# A nanobody interface on a bacterial septum formation-related protein

The target is a bacterial protein containing a septum formation-related domain. Its binding site combines a helix, neighbouring strands and several exposed loops, which a 125-residue nanobody approaches mainly through CDR2 and CDR3. All structures and effects on binding described here come from computation, not experiment.

Target sequence: MRDSFAMSRRWWSPMLVMLALVTACSGSADEDADAPGDEPTTTTTAPPETLPEGARQLAVDDLDTGDCFNLTTPDAGNAEMVFSIPCEAPHDNEVFEQTVYQGEDAAQGEPYPGDVEVKDYAEGVCIEAFEDFVGVPWTKSDFDAQAFYPSQEDWDVAGNRDITCFLNSFYGEKLTGTMQGAGE

Starting nanobody: QVQLVESGGGSVQAGGSLRLSCAASGKTDSIGAMGWFRQAPGKEREGVAALKVASGITYYADSVKGRFTVSLDNAKNTVYLQMNSLKPEDTALYYCAAAKYGLVSYFFGNAVDYWGQGTQVTVSA

Structure prediction before any mutation:
């Protein structure tokens, strides 16, 4: 007996926090009111992450091969954006291949082939491209491969056929630089 | 076309040990990774440990490193989870999982192709 839960998160916080100060009694005290030391706020992305210089929000559909990125928090509506990050800065993911679903009946207007078919196709093409990019097959690599691929709604409504292959650490570690040719 | 069957769950006192087994049957030649997830009451399912079948490369969640060991017997198509130094917070329903490619990235289960039915582990204080 299982209940599956999708991740859900509310990310609407209309907060503007302005300083507070409470005391200035002085005697000859040295206590100046300091503004609170607020850390940069990220909602449900990996905590303590300050985004590196050069990071910007980018649509998943606008990722290109060689782009490095971190996922944003999935929201209840649409988690269609990522944080694009210069590859020289620590990042989670690197795009190594982009292509389109070209399985049976992929033309515009054809019915969605099904989640299993689209997922299997996407992962298969990504695994084949992985070895060319990294320099070793996925089975022997310290990296994992994943894909963005269309849902039924993406397929039916937007006509989306795009497949974006990306890699990350199998150990959950940050990467720095490109993994092209890393041989590991 | 792959069936995963867990066994070895049960009740144990804190500090104790259990060994879970997950036997795979069917068209297992397509499996590239196997591992374990768990779900505690009222919490989201989380990844615990995984391995790549061909290389034996393993991953562990931080909460279990040094206490749990995942291993594979290829001849039996069986993955094991040896759980030592068990804590009450390890109480959960443990699921075996298998994937053609990646299991471990993000621990959200998106890459998992096959799930077992789960086996209960209960650790009392």
């Amino acid at each position: 007996m299982r209940d599956s839960f999708a991740m859900s998160r509310r990310w609407w916080s209309p907060m503007l926090v302005m300083l507070a100060l409470v005391t200035a009694c002085s005697g000859s005290a040295d206590e100046d009111a300091d503004a609170p030391g607020d850390e940069p706020t990220t909602t449900t992305t990996a905590p303590p992450e300050t985004l590196p210089e050069g990071a910007r929000q980018l649509a998943v559909d606008d990722l290109d091969t060689g782009d490095c990125f971190n996922l944003t928090t999935p929201d209840a509506g649409n988690a269609e954006m990522v944080f694009s990050i210069p590859c020289e800065a620590p990042h989670d993911n690197e795009v190594f291949e982009q292509t389109v679903y070209q399985g049976e009946d992929a033309a515009q207007g054809e019915p969605y082939p099904g989640d299993v078919e689209v997922k299997d196709y996407a992962e298969g093409v990504c695994i084949e491209a992985f070895e060319d990019f990294v320099g070793v097959p996925w089975t022997k690599s310290d990296f994992d491969a994943q894909a963005f691929y269309p849902s039924q709604e993406d397929w039916d409504v937007a006509g989306n056929r795009d497949i974006t292959c990306f890699l990350n650490s199998f150990y959950g570690e940050k990467l720095t630089g490109t993994m092209q040719g890393a041989g590991e | 076309q792959v069936q995963l069957v867990e066994s070895g769950g049960g009740s144990v006192q804190a500090g104790g040990s259990l060994r879970l087994s997950c036997a795979a049957s069917g068209k297992t030649d397509s499996i590239g990774a196997m591992g374990w997830f768990r779900q505690a009451p009222g919490k989201e399912r989380e990844g615990v440990a995984a391995l790549k079948v061909a290389s034996g490369i393993t991953y562990y969640a931080d909460s279990v490193k040094g206490r749990f060991t995942v291993s594979l017997d290829n001849a039996k198509n069986t993955v094991y989870l040896q759980m030592n130094s068990l804590k009450p917070e390890d109480t959960a329903l443990y699921y075996c999982a298998a994937a053609k490619y990646g299991l471990v990235s993000y621990f959200f289960g998106n890459a998992v192709d096959y799930w077992g039915q789960g086996t209960q582990v209960t650790v009392s204080a």

Residues are numbered sequentially along each chain, without an antibody numbering scheme. Mutations are always in the nanobody, and each variant is compared with the parent, the best design up to that point.

## CDR3 at the target helix

The first variant, Y101→V, shortens a CDR3 side chain that rests on target helix residues E123, G124 and I127. It is predicted to bind far worse. No reliable complex emerges, suggesting that the starting interface depends on this ring.

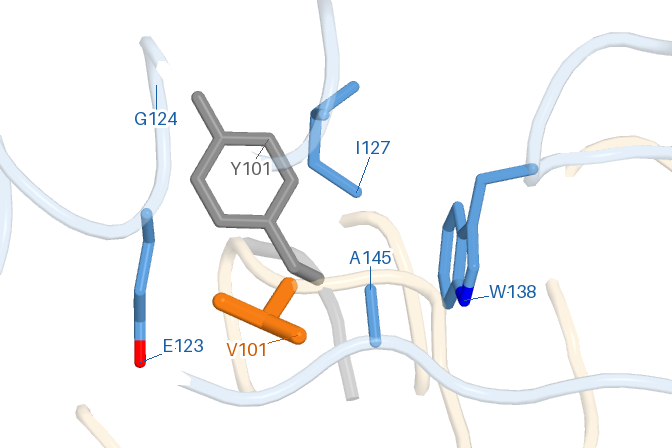
Y101→V overlaid on the parent's pose near E123, I127 and W138, with the old side chain gray, the new one orange and target residues blue. In every panel, a dashed line is a polar contact in that particular model; the text goes by what most predictions agree on, which may be fewer bonds.

Y101→V + F107→Y repeats that mutation and adds a hydroxyl to a CDR3 ring with no stable target contact. The pair outperforms in silico and becomes the parent. In a shifted pose, V101 meets target E123, I127 and W138, while Y107 lies against target Q146 and F166. Since valine alone is predicted to be damaging, Y107 makes the difference here, probably by supplying another anchor.

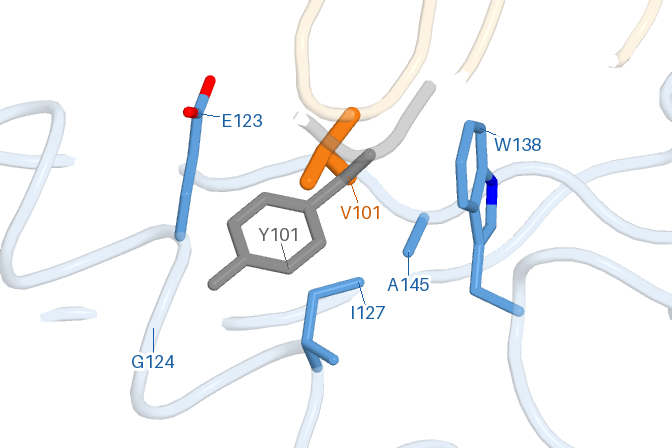
Y101→V beside target E123, I127, W138 and A145.

## The centre of the site and its aromatic surroundings

Y59→E + G102→N replaces a CDR2 ring lying on target F170 and Y171, and a glycine that grazes target W138, D144 and A145. Predicted binding is greatly reduced. The model cannot place the nanobody reliably, and either lost aromatic packing or crowding at position 102 could be responsible.

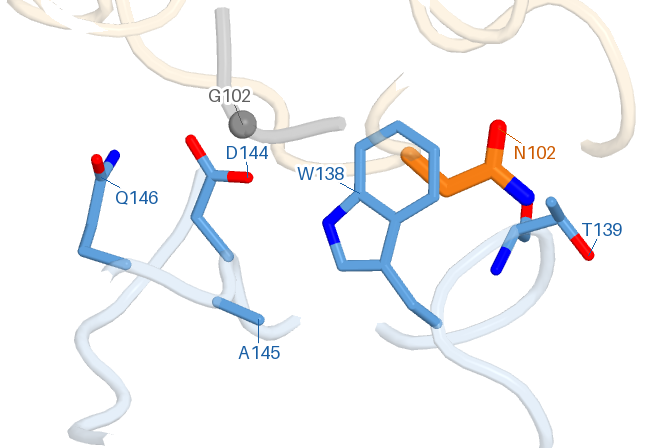
G102→N overlaid on the parent's pose near target W138, D144 and A145.

V101→T + G102→D alters the same glycine and the valine touching target E123, I127 and W138. This combination is predicted to be strongly deleterious and yields no dependable pose. Aspartate may be both too large and unfavourably charged so near target D144.

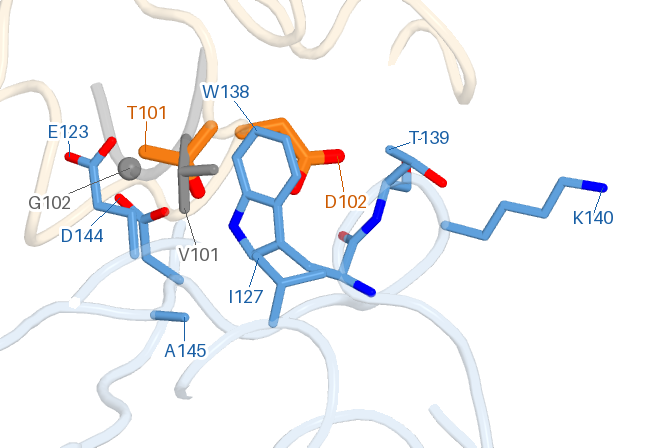
V101→T + G102→D overlaid on the parent's pose near target I127, W138 and D144.

Nanobody K52 hydrogen-bonds to the backbone of target W138, S141 and F143 and packs against W138 and F170, whereas nanobody F108 has no lasting contact. K52→P + F108→K underperforms severely in silico, leaving the binding mode unresolved. Proline cannot donate those hydrogen bonds, which is the likelier explanation, although the mutations are not separated.

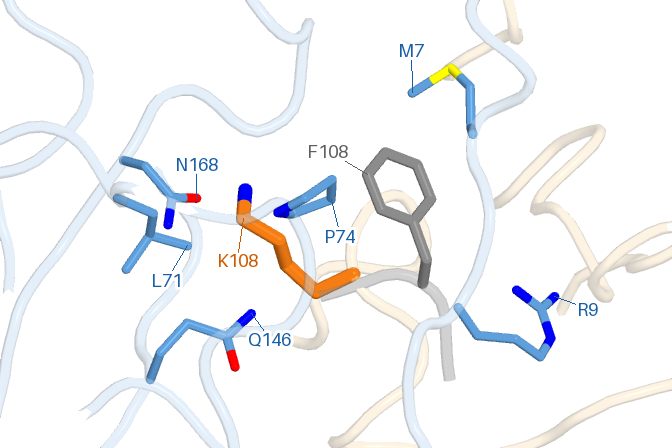
F108→K overlaid on the parent's pose near target L71, P74 and Q146.

G102→Y + N110→R enlarges the glycine beside target W138 and an asparagine that only brushes target K119. The variant is predicted to bind much worse, again without a credible pose. Every replacement of G102 shares this outcome, so space or backbone flexibility may be essential there, though each carries a second mutation.

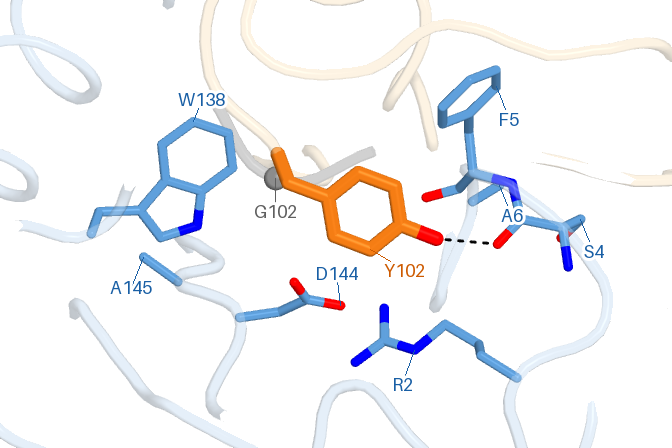
G102→Y near target W138, D144 and A145.

Y106→R + Y107→D exchanges two CDR3 rings for charges. In the parent, Y106 touches target L71 and hydrogen-bonds to D92, and Y107 covers target Q146 and F166. The exchange is predicted to be highly damaging. No convincing complex forms, plausibly because neither replacement offers a flat packing surface.

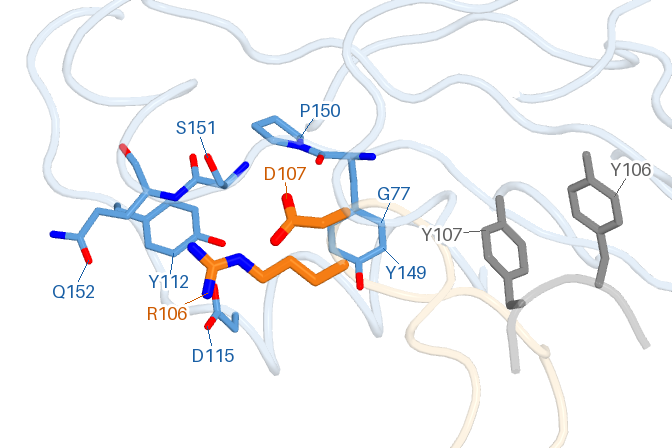
Y106→R + Y107→D overlaid on the parent's pose, with target G77, Y149 and P150 drawn.

Y106→F + F108→Q removes the hydroxyl from the tyrosine bonded to target D92 and makes the unengaged F108 polar. Predicted binding is reduced. The pose moves and neither new residue holds a steady contact, hinting that the hydroxyl helps seat the ring at position 106.

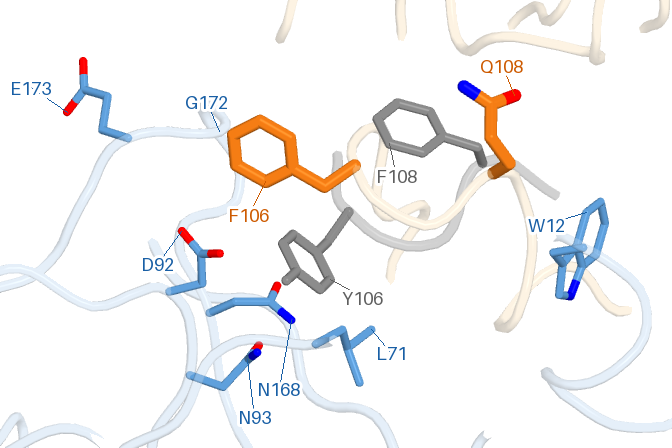
Y106→F + F108→Q with target L71, D92 and N168.

## Around the target's W138–D144 segment

I57→K places a positive charge where a CDR2 isoleucine packs against target F170 and Y171. It is predicted to be beneficial and is carried forward. As the pose adjusts, the lysine lies along target S141 and F170 and forms a salt bridge with D142. Its hydrocarbon stem apparently preserves some packing while its tip pairs with the acid.

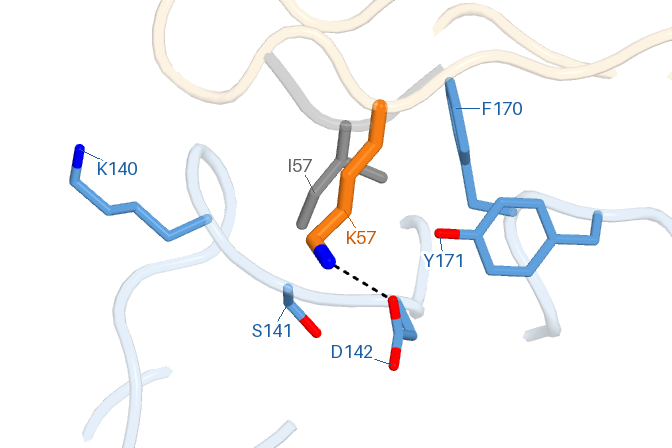
I57→K near target S141, D142, F170 and Y171.

K52→R + Y106→E modifies the lysine that binds three target backbone positions and a tyrosine now resting on target G172. The variant is predicted to bind worse. In the altered pose, R52 gains a salt bridge with target D144 but lacks the bond to F143, and E106 has no stable partner. Arginine may fit the backbone site less well, or the lost ring may account for the decline.

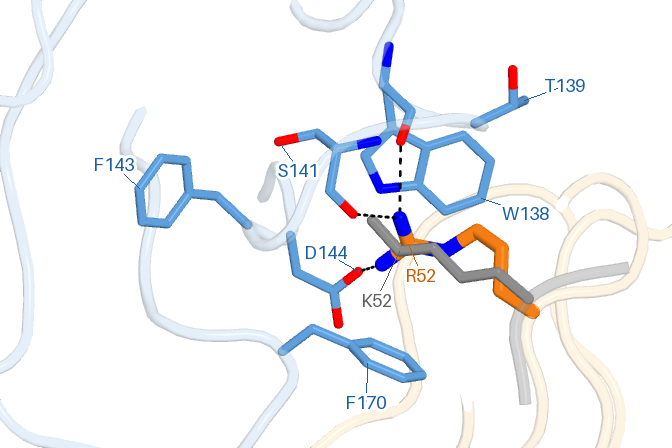
K52→R among target W138, S141, F143 and D144.

A33→I enlarges a CDR1 residue in contact with target W138. The mutation is predicted to be neutral and is not retained. Isoleucine touches the same tryptophan, and the few contacts gained elsewhere as the pose shifts bring no evident advantage.

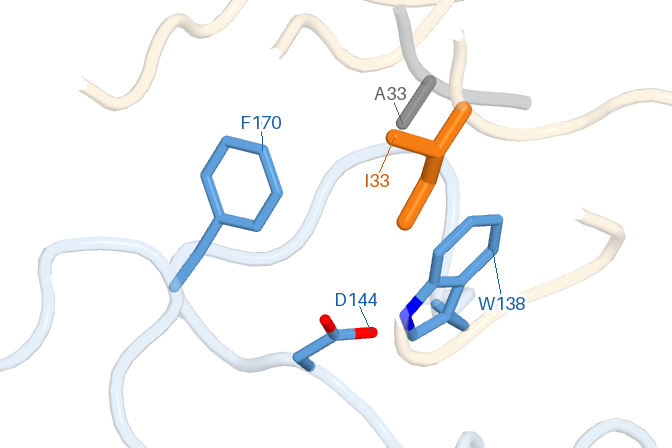
A33→I beside target W138, D144 and F170.

A54→E + V104→G changes two residues with only glancing contacts, to target T139 and D144 respectively. Predicted binding is improved, making this the next parent. The pose shifts, with E54 hydrogen-bonding to target T139 and forming a salt bridge with K140. The G104 backbone bonds to target D144, and nanobody S105 gains a backbone hydrogen bond with target F170. Charge pairing and a more pliable CDR3 may both contribute.

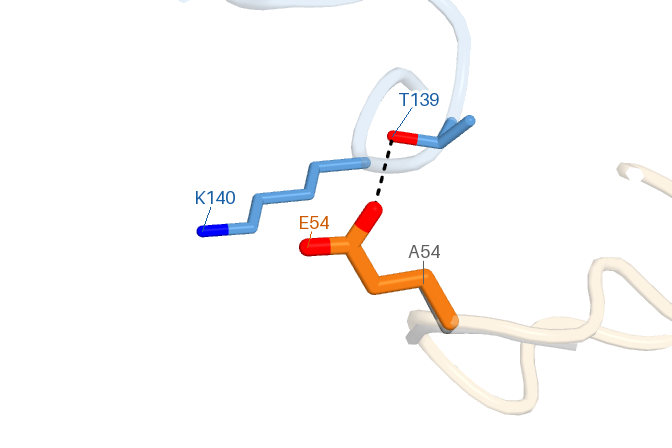
A54→E beside target T139 and K140.

## CDR3 along the target strands and the edge of CDR2

V101→F + Y107→F enlarges the valine against target E123, I127, W138 and A145, and removes the hydroxyl by which Y107 now bonds to target N93. This variant underperforms in silico. F101 additionally reaches target C126, but the N93 bond disappears and nanobody Y106 leaves target G172. Extra packing at the helix seems unable to offset these losses.

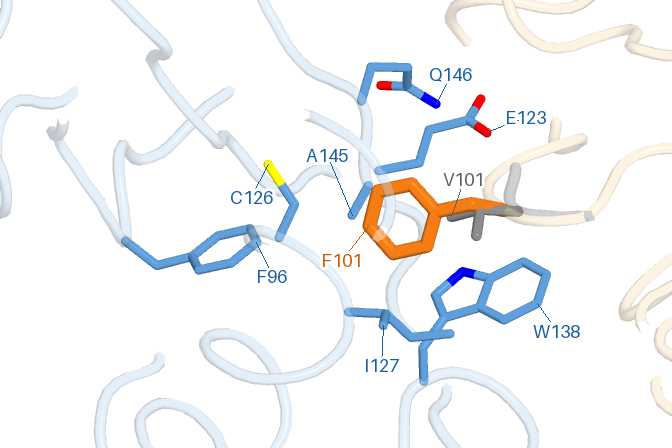
V101→F among target E123, C126, I127 and W138.

Y106→F alone tests a tyrosine that now packs on target D92, N168 and G172 and hydrogen-bonds to D92 and the G172 backbone. It is predicted to be deleterious. Phenylalanine keeps only the G172 packing, supporting the inference that the hydroxyl secures the ring on this polar patch.

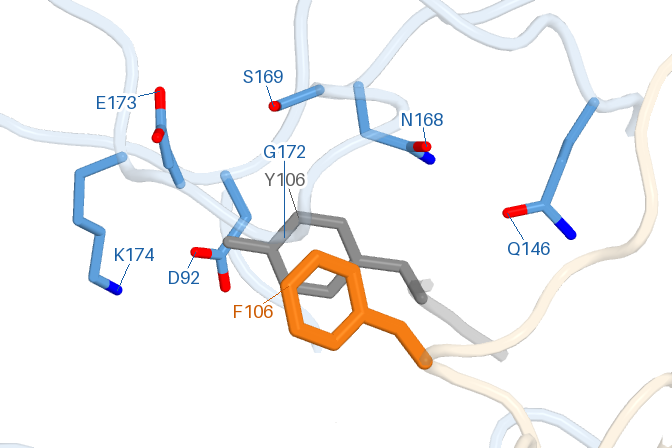
Y106→F near target D92, N168 and G172.

G104→V + Y107→F restores valine where the glycine backbone bonds to target D144, and again strips the hydroxyl that binds target N93. Predicted binding is sharply reduced. The D144 bond survives in a shifted pose, but F107 loses target N93 and F166, and nanobody S105 loses target F170 and Y171. Valine may displace the loop, compounding the loss of the hydroxyl.

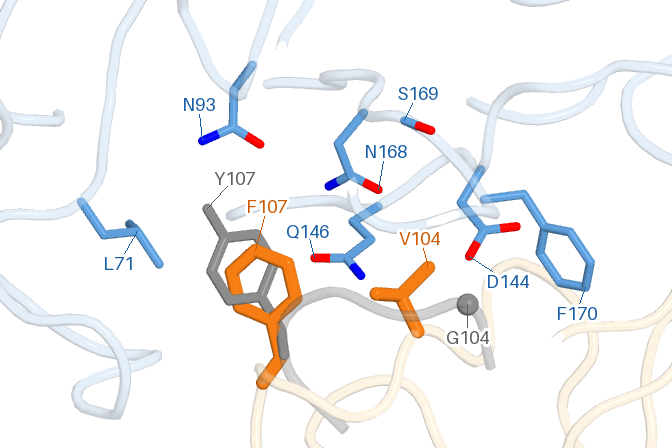
G104→V + Y107→F with target N93, D144, Q146 and F170.

T58→A + V112→I involves a CDR2 threonine at the fringe of target F170 and Y171 and a CDR3 valine with no persistent contact. The pair is predicted to be tolerated, with no clear gain, so the parent stands. Although the pose shifts, both positions remain peripheral, which probably explains the indifference.

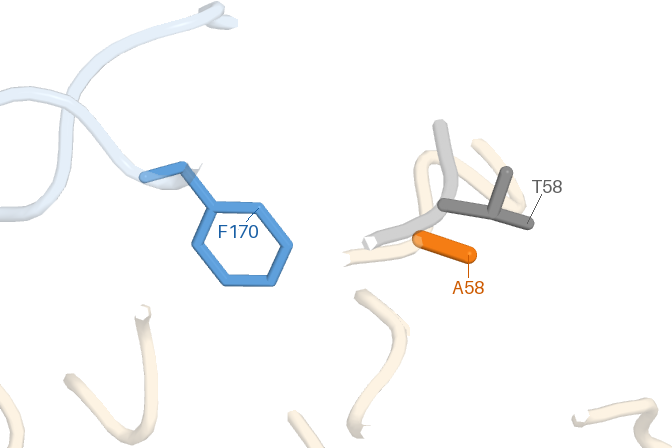
T58→A near target F170.

V101→T + G109→S adds hydroxyls to the valine between the target helix and W138, and to a glycine that does not engage the target. Predicted binding is essentially unchanged, and neither mutation is kept. T101 retains target E123 and I127 but loses W138 and A145, while S109 stays unengaged. Threonine's acceptability here points to aspartate as the main problem in V101→T + G102→D, although the parents differ.

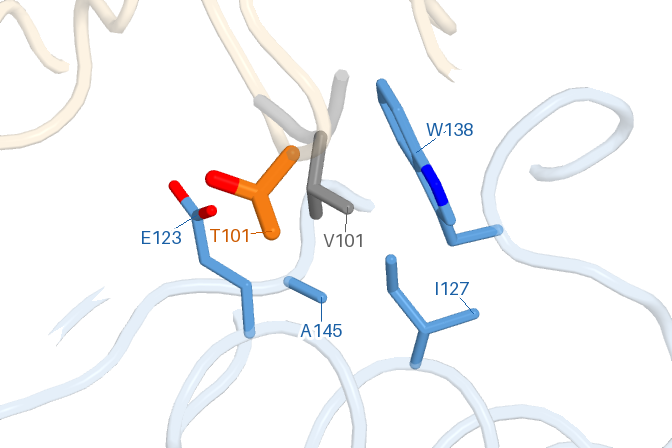
V101→T near target E123, I127, W138 and A145.

T58→D + N110→Y replaces the marginal threonine near target F170 and an asparagine that skims target S4, F5, D75 and K119. The combination is predicted to be advantageous and is adopted. D58 remains peripheral, whereas Y110 packs against target A76, G77 and Q146 and hydrogen-bonds to the A147 backbone. The tyrosine is the more plausible source of the gain, though it is not tested alone.

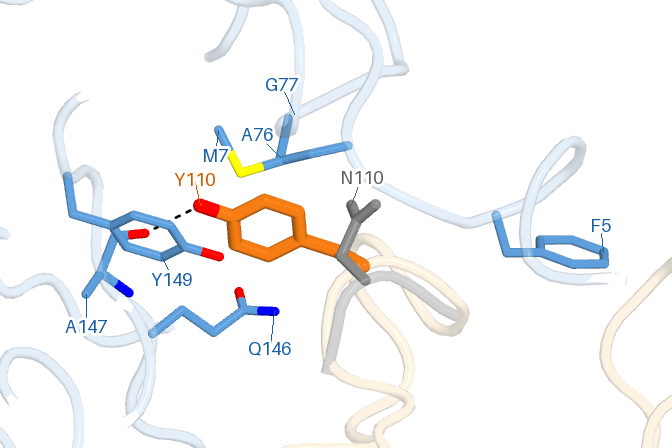
N110→Y near target A76, G77, Q146 and A147.

## The resulting interface

The best design overall carries A54→E + I57→K + T58→D + Y101→V + V104→G + F107→Y + N110→Y. It is predicted to bind far better than the starting nanobody, and its interface is modelled with confidence.

Final nanobody: QVQLVESGGGSVQAGGSLRLSCAASGKTDSIGAMGWFRQAPGKEREGVAALKVESGKDYYADSVKGRFTVSLDNAKNTVYLQMNSLKPEDTALYYCAAAKVGLGSYYFGYAVDYWGQGTQVTVSA

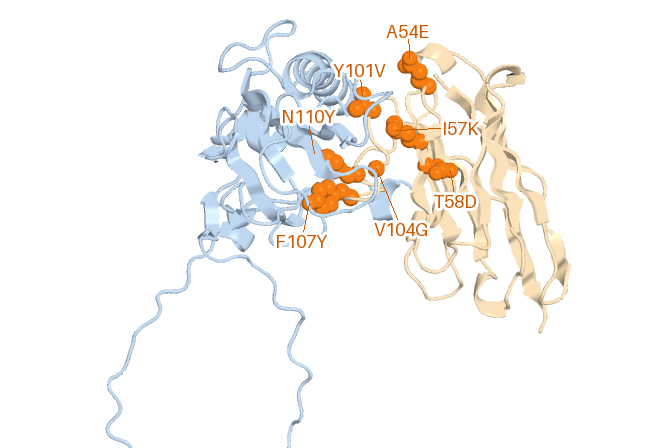
The final complex, with the target pale blue, the nanobody pale orange and side chains that differ from the start as orange spheres.

## What the target asks of a binder

In CDR2, the predictions favour lysine at 52 to bind the backbone of target W138, S141 and F143. They also favour complementary charges along that loop, with E54 opposite target K140 and K57 opposite target D142. A ring at 59 covers target F170.

In CDR3, they favour tyrosines at 106, 107 and 110, each combining packing with a hydrogen bond, to target D92, N93 and A147 respectively. With Y107 present, a compact valine or threonine suffices at 101 against the helix. Glycine is preferred at 102 and 104, where the loop passes close to target D144. Nanobody K100 and D113, never varied, form salt bridges with target D120 and K119.

The predictions argue against side chains at 102, proline at 52, and phenylalanine or charged residues at 106 and 107, although most of this evidence comes from paired mutations. The modest changes tried at peripheral positions such as 33, 109 and 112 offer little predicted benefit.